Client: How does a binder cover a patch of leucine, valine and methionine while also satisfying the charged groups around it? My target is the HicB-like antitoxin domain of a bacterial protein, and my binder is a nanobody, both numbered sequentially along the chains shown.

Target: MKGKYKIIIEWSQEDNAFVVSLPDIEVMQPCTHGESYQEALENAQDVLELLEEVYKQEEKSLPQPTFYG

Starting nanobody: QVQLQESGGGLVQPGGSLRLSCAASGFTFDDNGMSWVRQAPGEGREWVSTIDISSGSTYYADSVEGRFTIARDNVKNTLYLLMDSLKSDDTAVYYCARALPFMGFFTMDYWGQGTQVTVSS

Predicted starting complex, target first:
Amino acid sequence: MKGKYKIIIEWSQEDNAFVVSLPDIEVMQPCTHGESYQEALENAQDVLELLEEVYKQEEKSLPQPTFYG
Amino acid sequence: QVQLQESGGGLVQPGGSLRLSCAASGFTFDDNGMSWVRQAPGEGREWVSTIDISSGSTYYADSVEGRFTIARDNVKNTLYLLMDSLKSDDTAVYYCARALPFMGFFTMDYWGQGTQVTVSS
């Protein structure tokens, strides 16, 4: 996993799923989901890998992550 | 600069129909999937529909399947949403978004300003 981005996983009663937000990333939030915390986290990591690949191809970079402290 | 501009919203009665358009520029339109999402007052954004680039496959949220049709015109770089049998629950601001393909769902990284659809008697 690259970039050390923040990942927020929350239960959505409306969607009956764990929804994922990536607050450092300029995509529509929530950006993915899962049926468990583990699946939601895996999907969050896959979204970050997809964005890195697409933006590399378009000669763009992802925003810088923000860190605790 | 990526730009997406929605139009075609308005006031319509229950059971009515409406066609939304989205003009796209600043990226290769026909190499990208496109989505519609909506946001009702006081609620979060809800995915409505996606059209994928690979096979032209279309996907719909359960709440709109059978009533809405997504379509694209790659010559005019325009995305459409044809809405039939409109209900009051369809009242929302509708956004057009670029959809990046991902296993089983889509990530949306650019979207427009939205167009208001109001369904009321």

Consultant: Every structure and outcome here is computed, and none is measured. At the start, the binder's framework residues Val37, Arg45 and Trp111 surround Met28 on a target strand, while its CDR3 loop reaches across to the target helix running from Asn43 to Glu58. Each round mutates the incumbent, the best design so far.

Client: If Phe105His + Met108Phe were the only difference from the start, would binding stay the same?

Consultant: No, it is predicted to decrease. Binder Phe105 rests against target Thr32, and binder Met108 meets target Met28 through packing and a backbone hydrogen bond. The variant cannot be placed reliably, so contacts do not explain the loss. The start remains the incumbent.

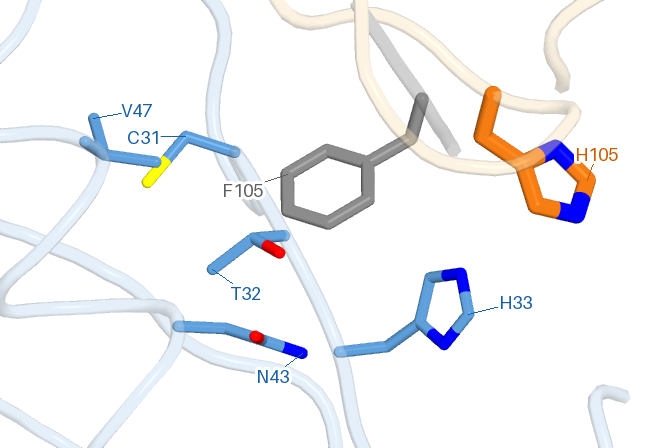
Phe105His is overlaid on the earlier pose near target Thr32 and His33, with the old side chain gray, the new one orange and target residues blue. Only one of the repeated predictions is pictured each time, with dashes for its possible hydrogen bonds; the text goes by what most predictions agree on, which may be fewer bonds.

Client: Does Asn32Phe + Met103Lys + Phe105His lose or gain affinity?

Consultant: It gains a great deal of predicted affinity and becomes the incumbent. Binder Asn32 and Met103 have no steady partners, whereas Phe32, in CDR1, lies against target Val54 and Lys103 forms a salt bridge with target Asp46. Binder His105 replaces phenylalanine's packing on target Thr32 with hydrogen bonds to target Thr32 and His33. Each pairing makes chemical sense, but their contributions cannot be separated.

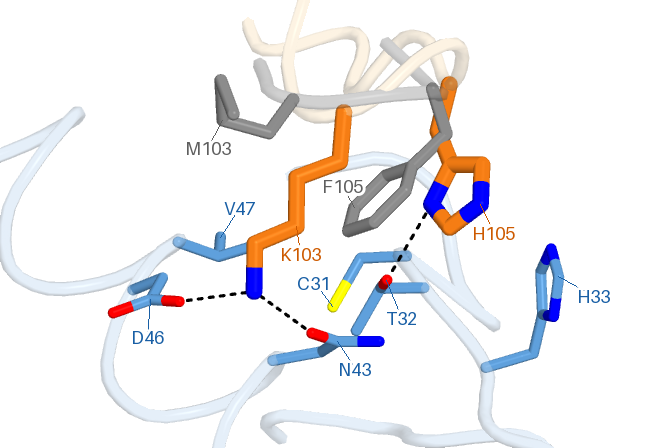
Phe105His and Met103Lys are shown with target Thr32, His33 and Asp46.

Client: Could Phe32Ile + Arg98Tyr + Lys103Arg boost binding?

Consultant: No, predicted binding drops sharply, and no dependable pose emerges. The mutations disturb the ring on target Val54 and the salt bridges to target Glu58 and Asp46. Arginine keeps the charge at binder position 103, but tyrosine removes it at 98, which is one plausible cost.

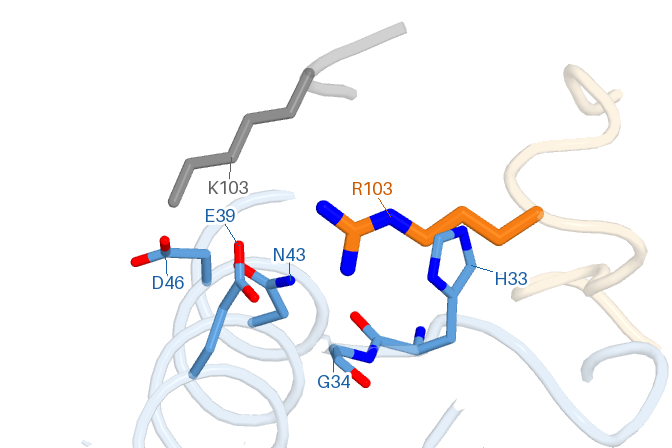
Lys103Arg is overlaid on the earlier pose near target Asn43 and Asp46.

Client: With only Arg98Trp + Pro101Val added to the incumbent, would binding hold level?

Consultant: No, it is expected to fall steeply. Binder Pro101 only grazes target Leu50, but proline restricts the backbone and may help shape CDR3. Tryptophan cannot reproduce binder Arg98's salt bridge with target Glu58. Both explanations are inferences, since the variant's placement is uncertain.

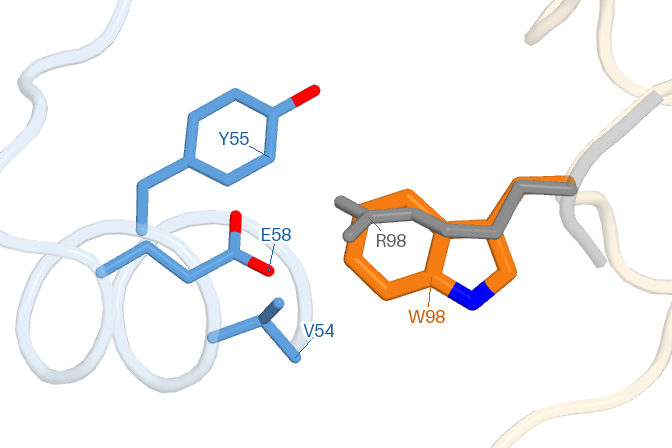
Arg98Trp is overlaid on the earlier pose near target Val54, Tyr55 and Glu58.

Client: Is affinity gained or lost with Thr107Trp + Tyr110Trp?

Consultant: Much is lost in the prediction. Binder Thr107 sits against target Val27 and Val47 and hydrogen-bonds to the backbone of target Cys31, while binder Tyr110 hydrogen-bonds to target Lys60. Tryptophan may be too bulky between strand and helix, though no trustworthy pose confirms it.

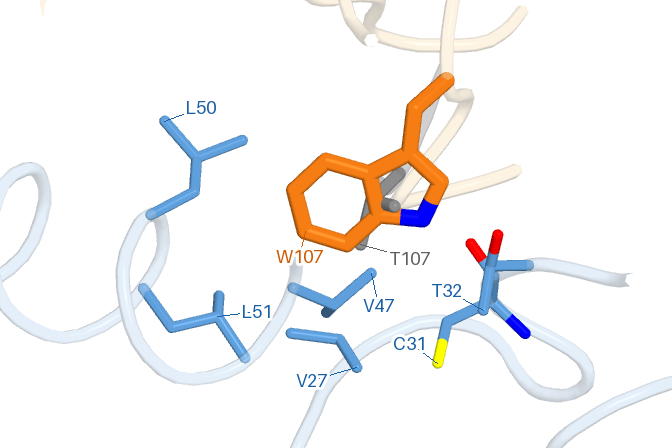
Thr107Trp is shown with target Val27, Cys31 and Val47.

Client: Could Phe102Ser + Thr107Ile strengthen binding?

Consultant: Yes, modelled binding improves, and both mutations carry forward. Binder Ile107 gives up threonine's hydrogen bond but packs against target Val27, Cys31 and Val47, a nonpolar setting that plausibly suits it. Binder Ser102 only brushes the helix, where phenylalanine covers target Asn43, Asp46 and Val47. That ring is therefore dispensable in this combination, although its removal need not be a benefit.

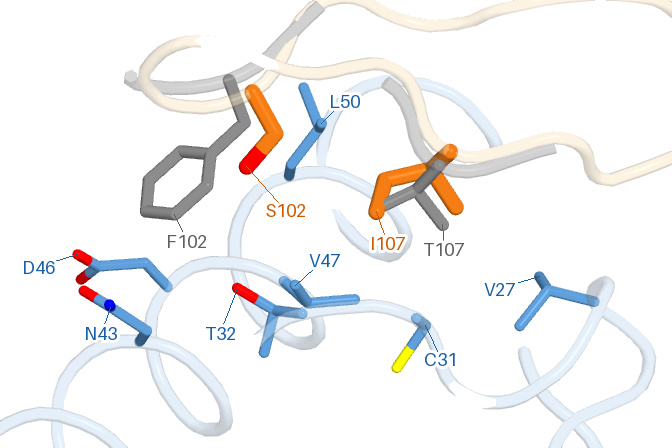
Thr107Ile and Phe102Ser are shown with target Val27, Cys31, Asp46 and Val47.

Client: If Pro101Trp + Asp109Tyr were the only change, would binding be unaffected?

Consultant: No, a large decrease is predicted, with no reliable pose. Binder Asp109 both touches and hydrogen-bonds to target Tyr55, and binder Pro101 lies at the edge of target Leu50. Two big rings could disrupt that bond and the loop's shape.

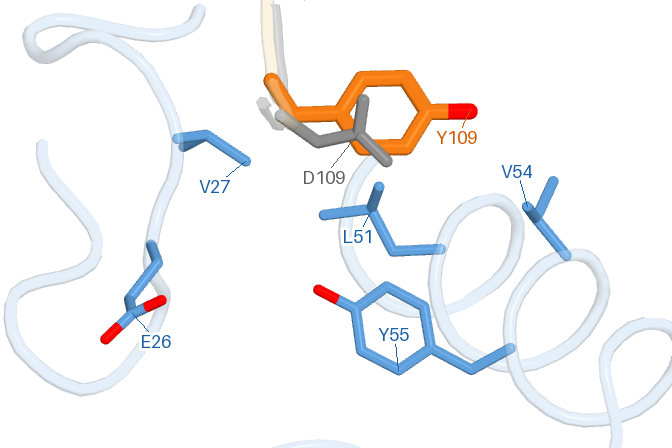
Asp109Tyr is shown with target Glu26, Val27 and Tyr55.

Client: Which way does Ala97Leu + Asp109Pro move affinity?

Consultant: Far down, by the prediction. Binder Ala97 just reaches target Met28, where leucine might crowd the packing. Proline cannot supply aspartate's side-chain hydrogen bond to target Tyr55, and it constrains the backbone. The new contacts are unresolved.

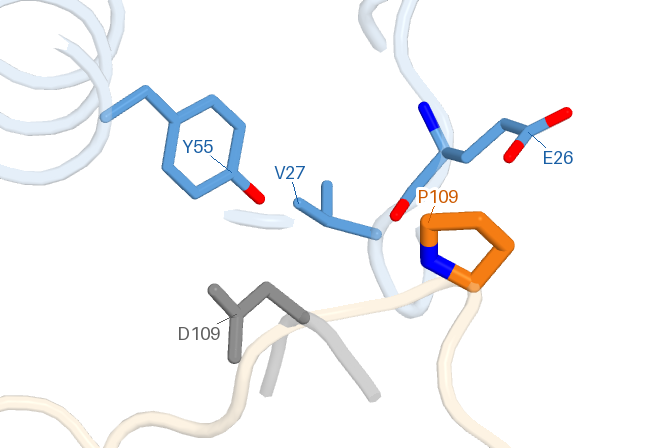
Asp109Pro is overlaid on the earlier pose near target Val27 and Tyr55.

Client: Might Phe32Ile + Ala97Ser improve binding?

Consultant: No, computed binding declines. Binder Ile32 fails to keep phenylalanine's contact with target Val54, and binder Ser97 loses alanine's faint touch on target Met28. This suggests that position 32 needs reach as well as hydrophobicity, though either mutation could be responsible.

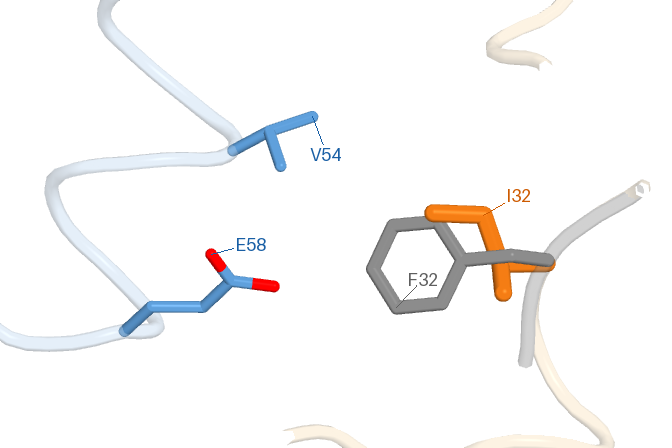
Phe32Ile is shown with target Val54 and Glu58.

Client: Would Phe32Val + Asp109Arg leave binding as it is?

Consultant: No, it is predicted to weaken greatly, and the variant has no settled placement. Valine is probably too short to replace the ring on target Val54, while arginine puts a long, positive side chain where a compact acid bonds to target Tyr55.

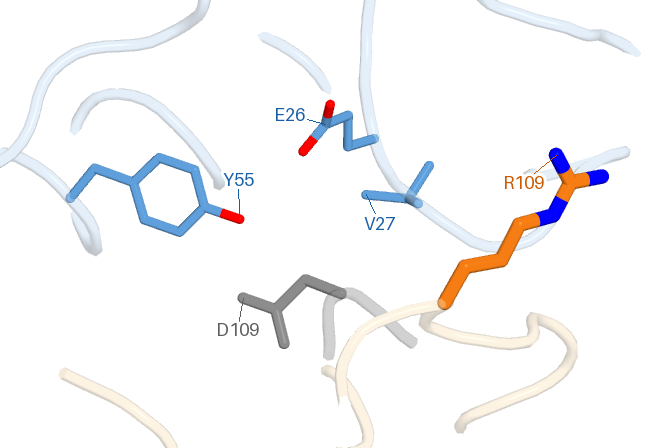
Asp109Arg is overlaid on the earlier pose near target Glu26 and Tyr55.

Client: Does Phe32Gly + Asp109Glu gain or lose against the incumbent?

Consultant: It loses heavily in predicted affinity. Binder Glu109 keeps the bond to target Tyr55 and adds a salt bridge with target Lys60, but binder Tyr110 loses its own bond to that lysine. Binder Gly32 makes no steady contact with target Val54, and framework packing around target Met28 shifts. An extra salt bridge need not pay for losses elsewhere.

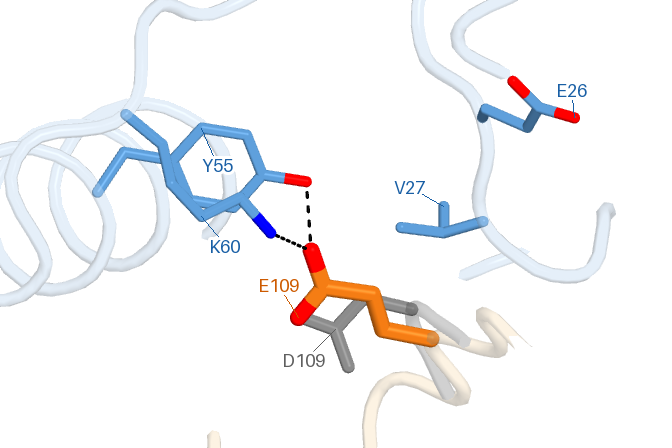
Asp109Glu is shown with target Tyr55 and Lys60.

Client: Could Arg98Ile + Lys103Tyr tighten binding?

Consultant: No, expected binding is far weaker. Both binder positions lose their positive charge, and with it the ability to form salt bridges with target Glu58 and Asp46. That is a reasonable explanation on an acidic helix, although the variant yields no credible pose.

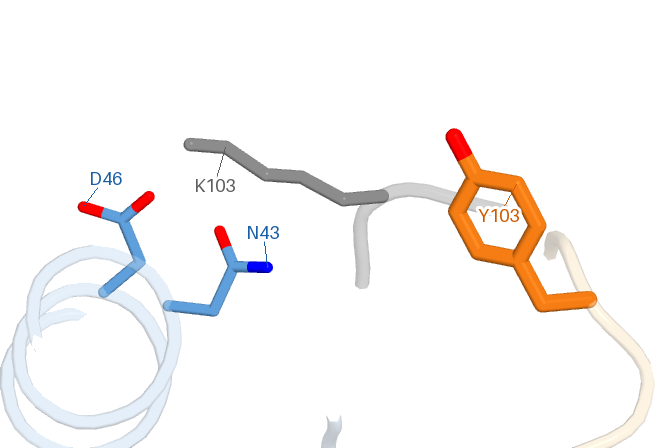
Lys103Tyr is overlaid on the earlier pose near target Asn43 and Asp46.

Client: If His105Gly + Met108Phe were the sole difference, would binding stay the same?

Consultant: No, it is predicted to increase, making this the incumbent. Binder Phe108 keeps methionine's backbone hydrogen bond and packing with target Met28, and aromatic rings often pair well with methionine sulfur. Binder Gly105 gives up histidine's bonds to target Cys31 and Thr32, while binder Ile107 trades target Val27 for Leu51. Met108Phe also appears in the first round's losing pair, so its companions seem to matter.

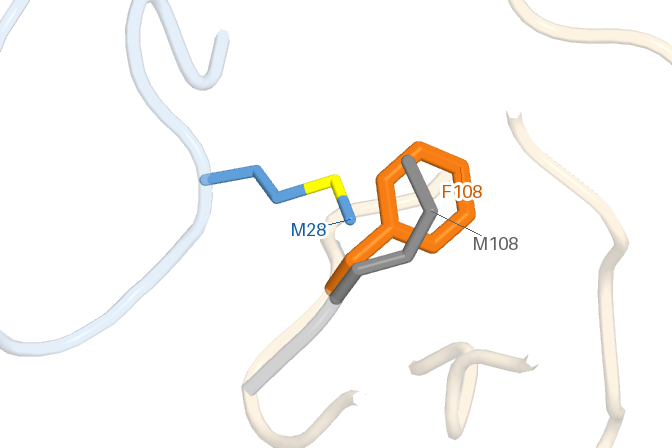
Met108Phe is shown with target Met28.

Client: Does affinity rise or fall with Arg98Trp + Leu100Phe?

Consultant: Computed affinity falls a long way. Binder Arg98 pairs with target Glu58, and binder Leu100 leans on target Leu50. The replacement rings cannot be located with confidence, but the missing charge is again a suspect.

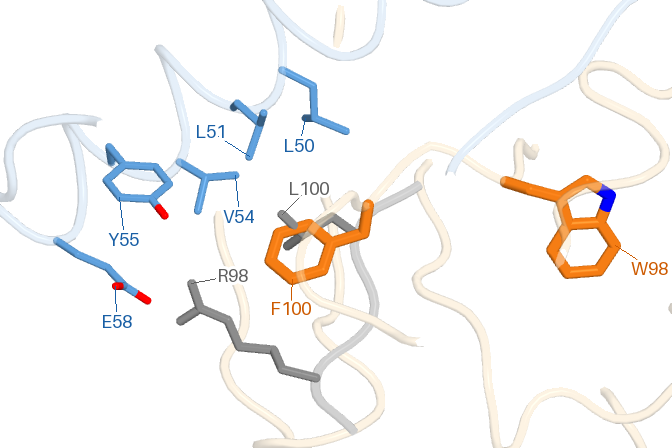
Leu100Phe and Arg98Trp are shown with target Leu50, Val54 and Glu58.

Client: Could Arg98Lys + Ile107Leu + Asp109Ile boost binding?

Consultant: No, a severe reduction is predicted, without a clear pose. Lysine retains the charge facing target Glu58, so that alone does not rescue this combination. Leucine alters the shape fitted against target Cys31, Val47, Leu50 and Leu51, and isoleucine's side chain cannot hydrogen-bond to target Tyr55.

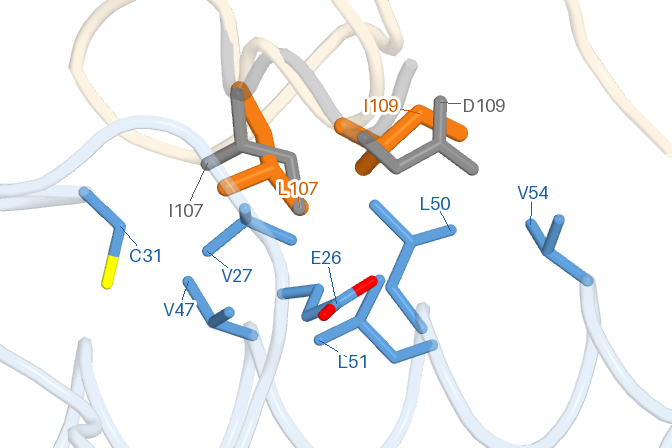
Ile107Leu and Asp109Ile are shown with target Val27, Cys31, Val47 and Leu51.

Client: Would binding be unchanged by Arg98Glu + Leu100Phe + Phe108Leu?

Consultant: No, modelled binding is much weaker. Binder Glu98 sits close to target Glu58, presumably turning attraction into repulsion. Binder Phe100 contacts target Val54 instead of Leu50, while binder Leu108 preserves the packing and backbone bond with target Met28. Binder Lys103 also stops packing against target Asp46, so the damage may be shared.

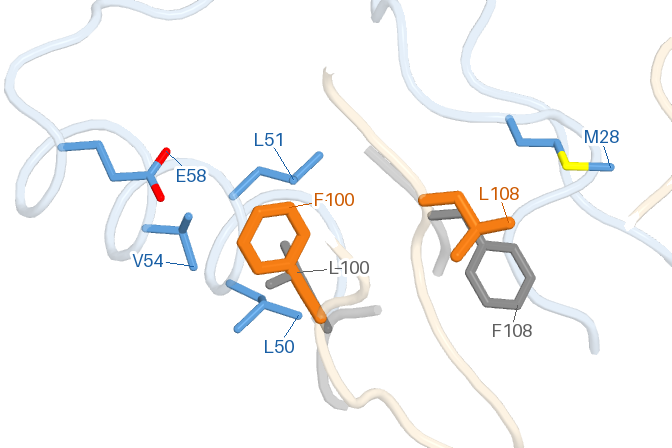
Leu100Phe and Phe108Leu are shown with target Met28, Leu50 and Val54.

Client: Does Ile107Thr + Tyr110Phe lose or gain affinity?

Consultant: It loses a great deal of predicted affinity. Binder Thr107 touches only target Val27, in place of isoleucine's spread over target Cys31, Val47, Leu50 and Leu51. Binder Phe110 still lies against target Tyr55 but, lacking the hydroxyl, loses the bond to target Lys60. Either loss could matter.

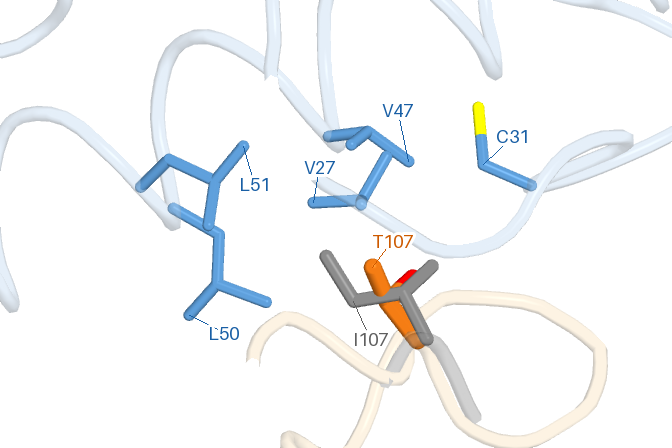
Ile107Thr is shown with target Val27, Cys31, Val47, Leu50 and Leu51.

Client: Which design comes out best?

Consultant: The one carrying Asn32Phe + Phe102Ser + Met103Lys + Phe105Gly + Thr107Ile + Met108Phe. It is predicted to bind far better than the start, with a confidently modelled interface.

Its sequence is: QVQLQESGGGLVQPGGSLRLSCAASGFTFDDFGMSWVRQAPGEGREWVSTIDISSGSTYYADSVEGRFTIARDNVKNTLYLLMDSLKSDDTAVYYCARALPSKGGFIFDYWGQGTQVTVSS

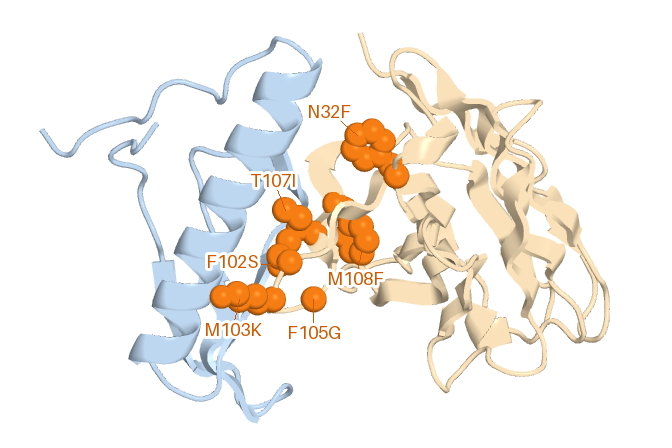
The whole final complex shows the target in pale blue, the binder in pale orange and the side chains that differ from the start as orange spheres.

Client: So what does this target want from a binder?

Consultant: The predictions favor a nonpolar center: binder Ile107 between the target's strand and helix, Leu100 on target Leu50, a ring at 32 reaching target Val54, and Phe108 joining the framework around target Met28 while keeping its backbone bond. Around that, they favor matched polar partners, with binder Arg98 at target Glu58, Lys103 at target Asp46, Asp109 at target Tyr55 and Tyr110 at target Lys60. Binder positions 102 and 105 can be small.

They disfavor combinations that remove or reverse the binder's charge at 98, shrink Phe32, replace Pro101, Asp109 or Tyr110, or put something polar or very bulky at 107. Because every round changes several residues, each single-position preference remains an inference.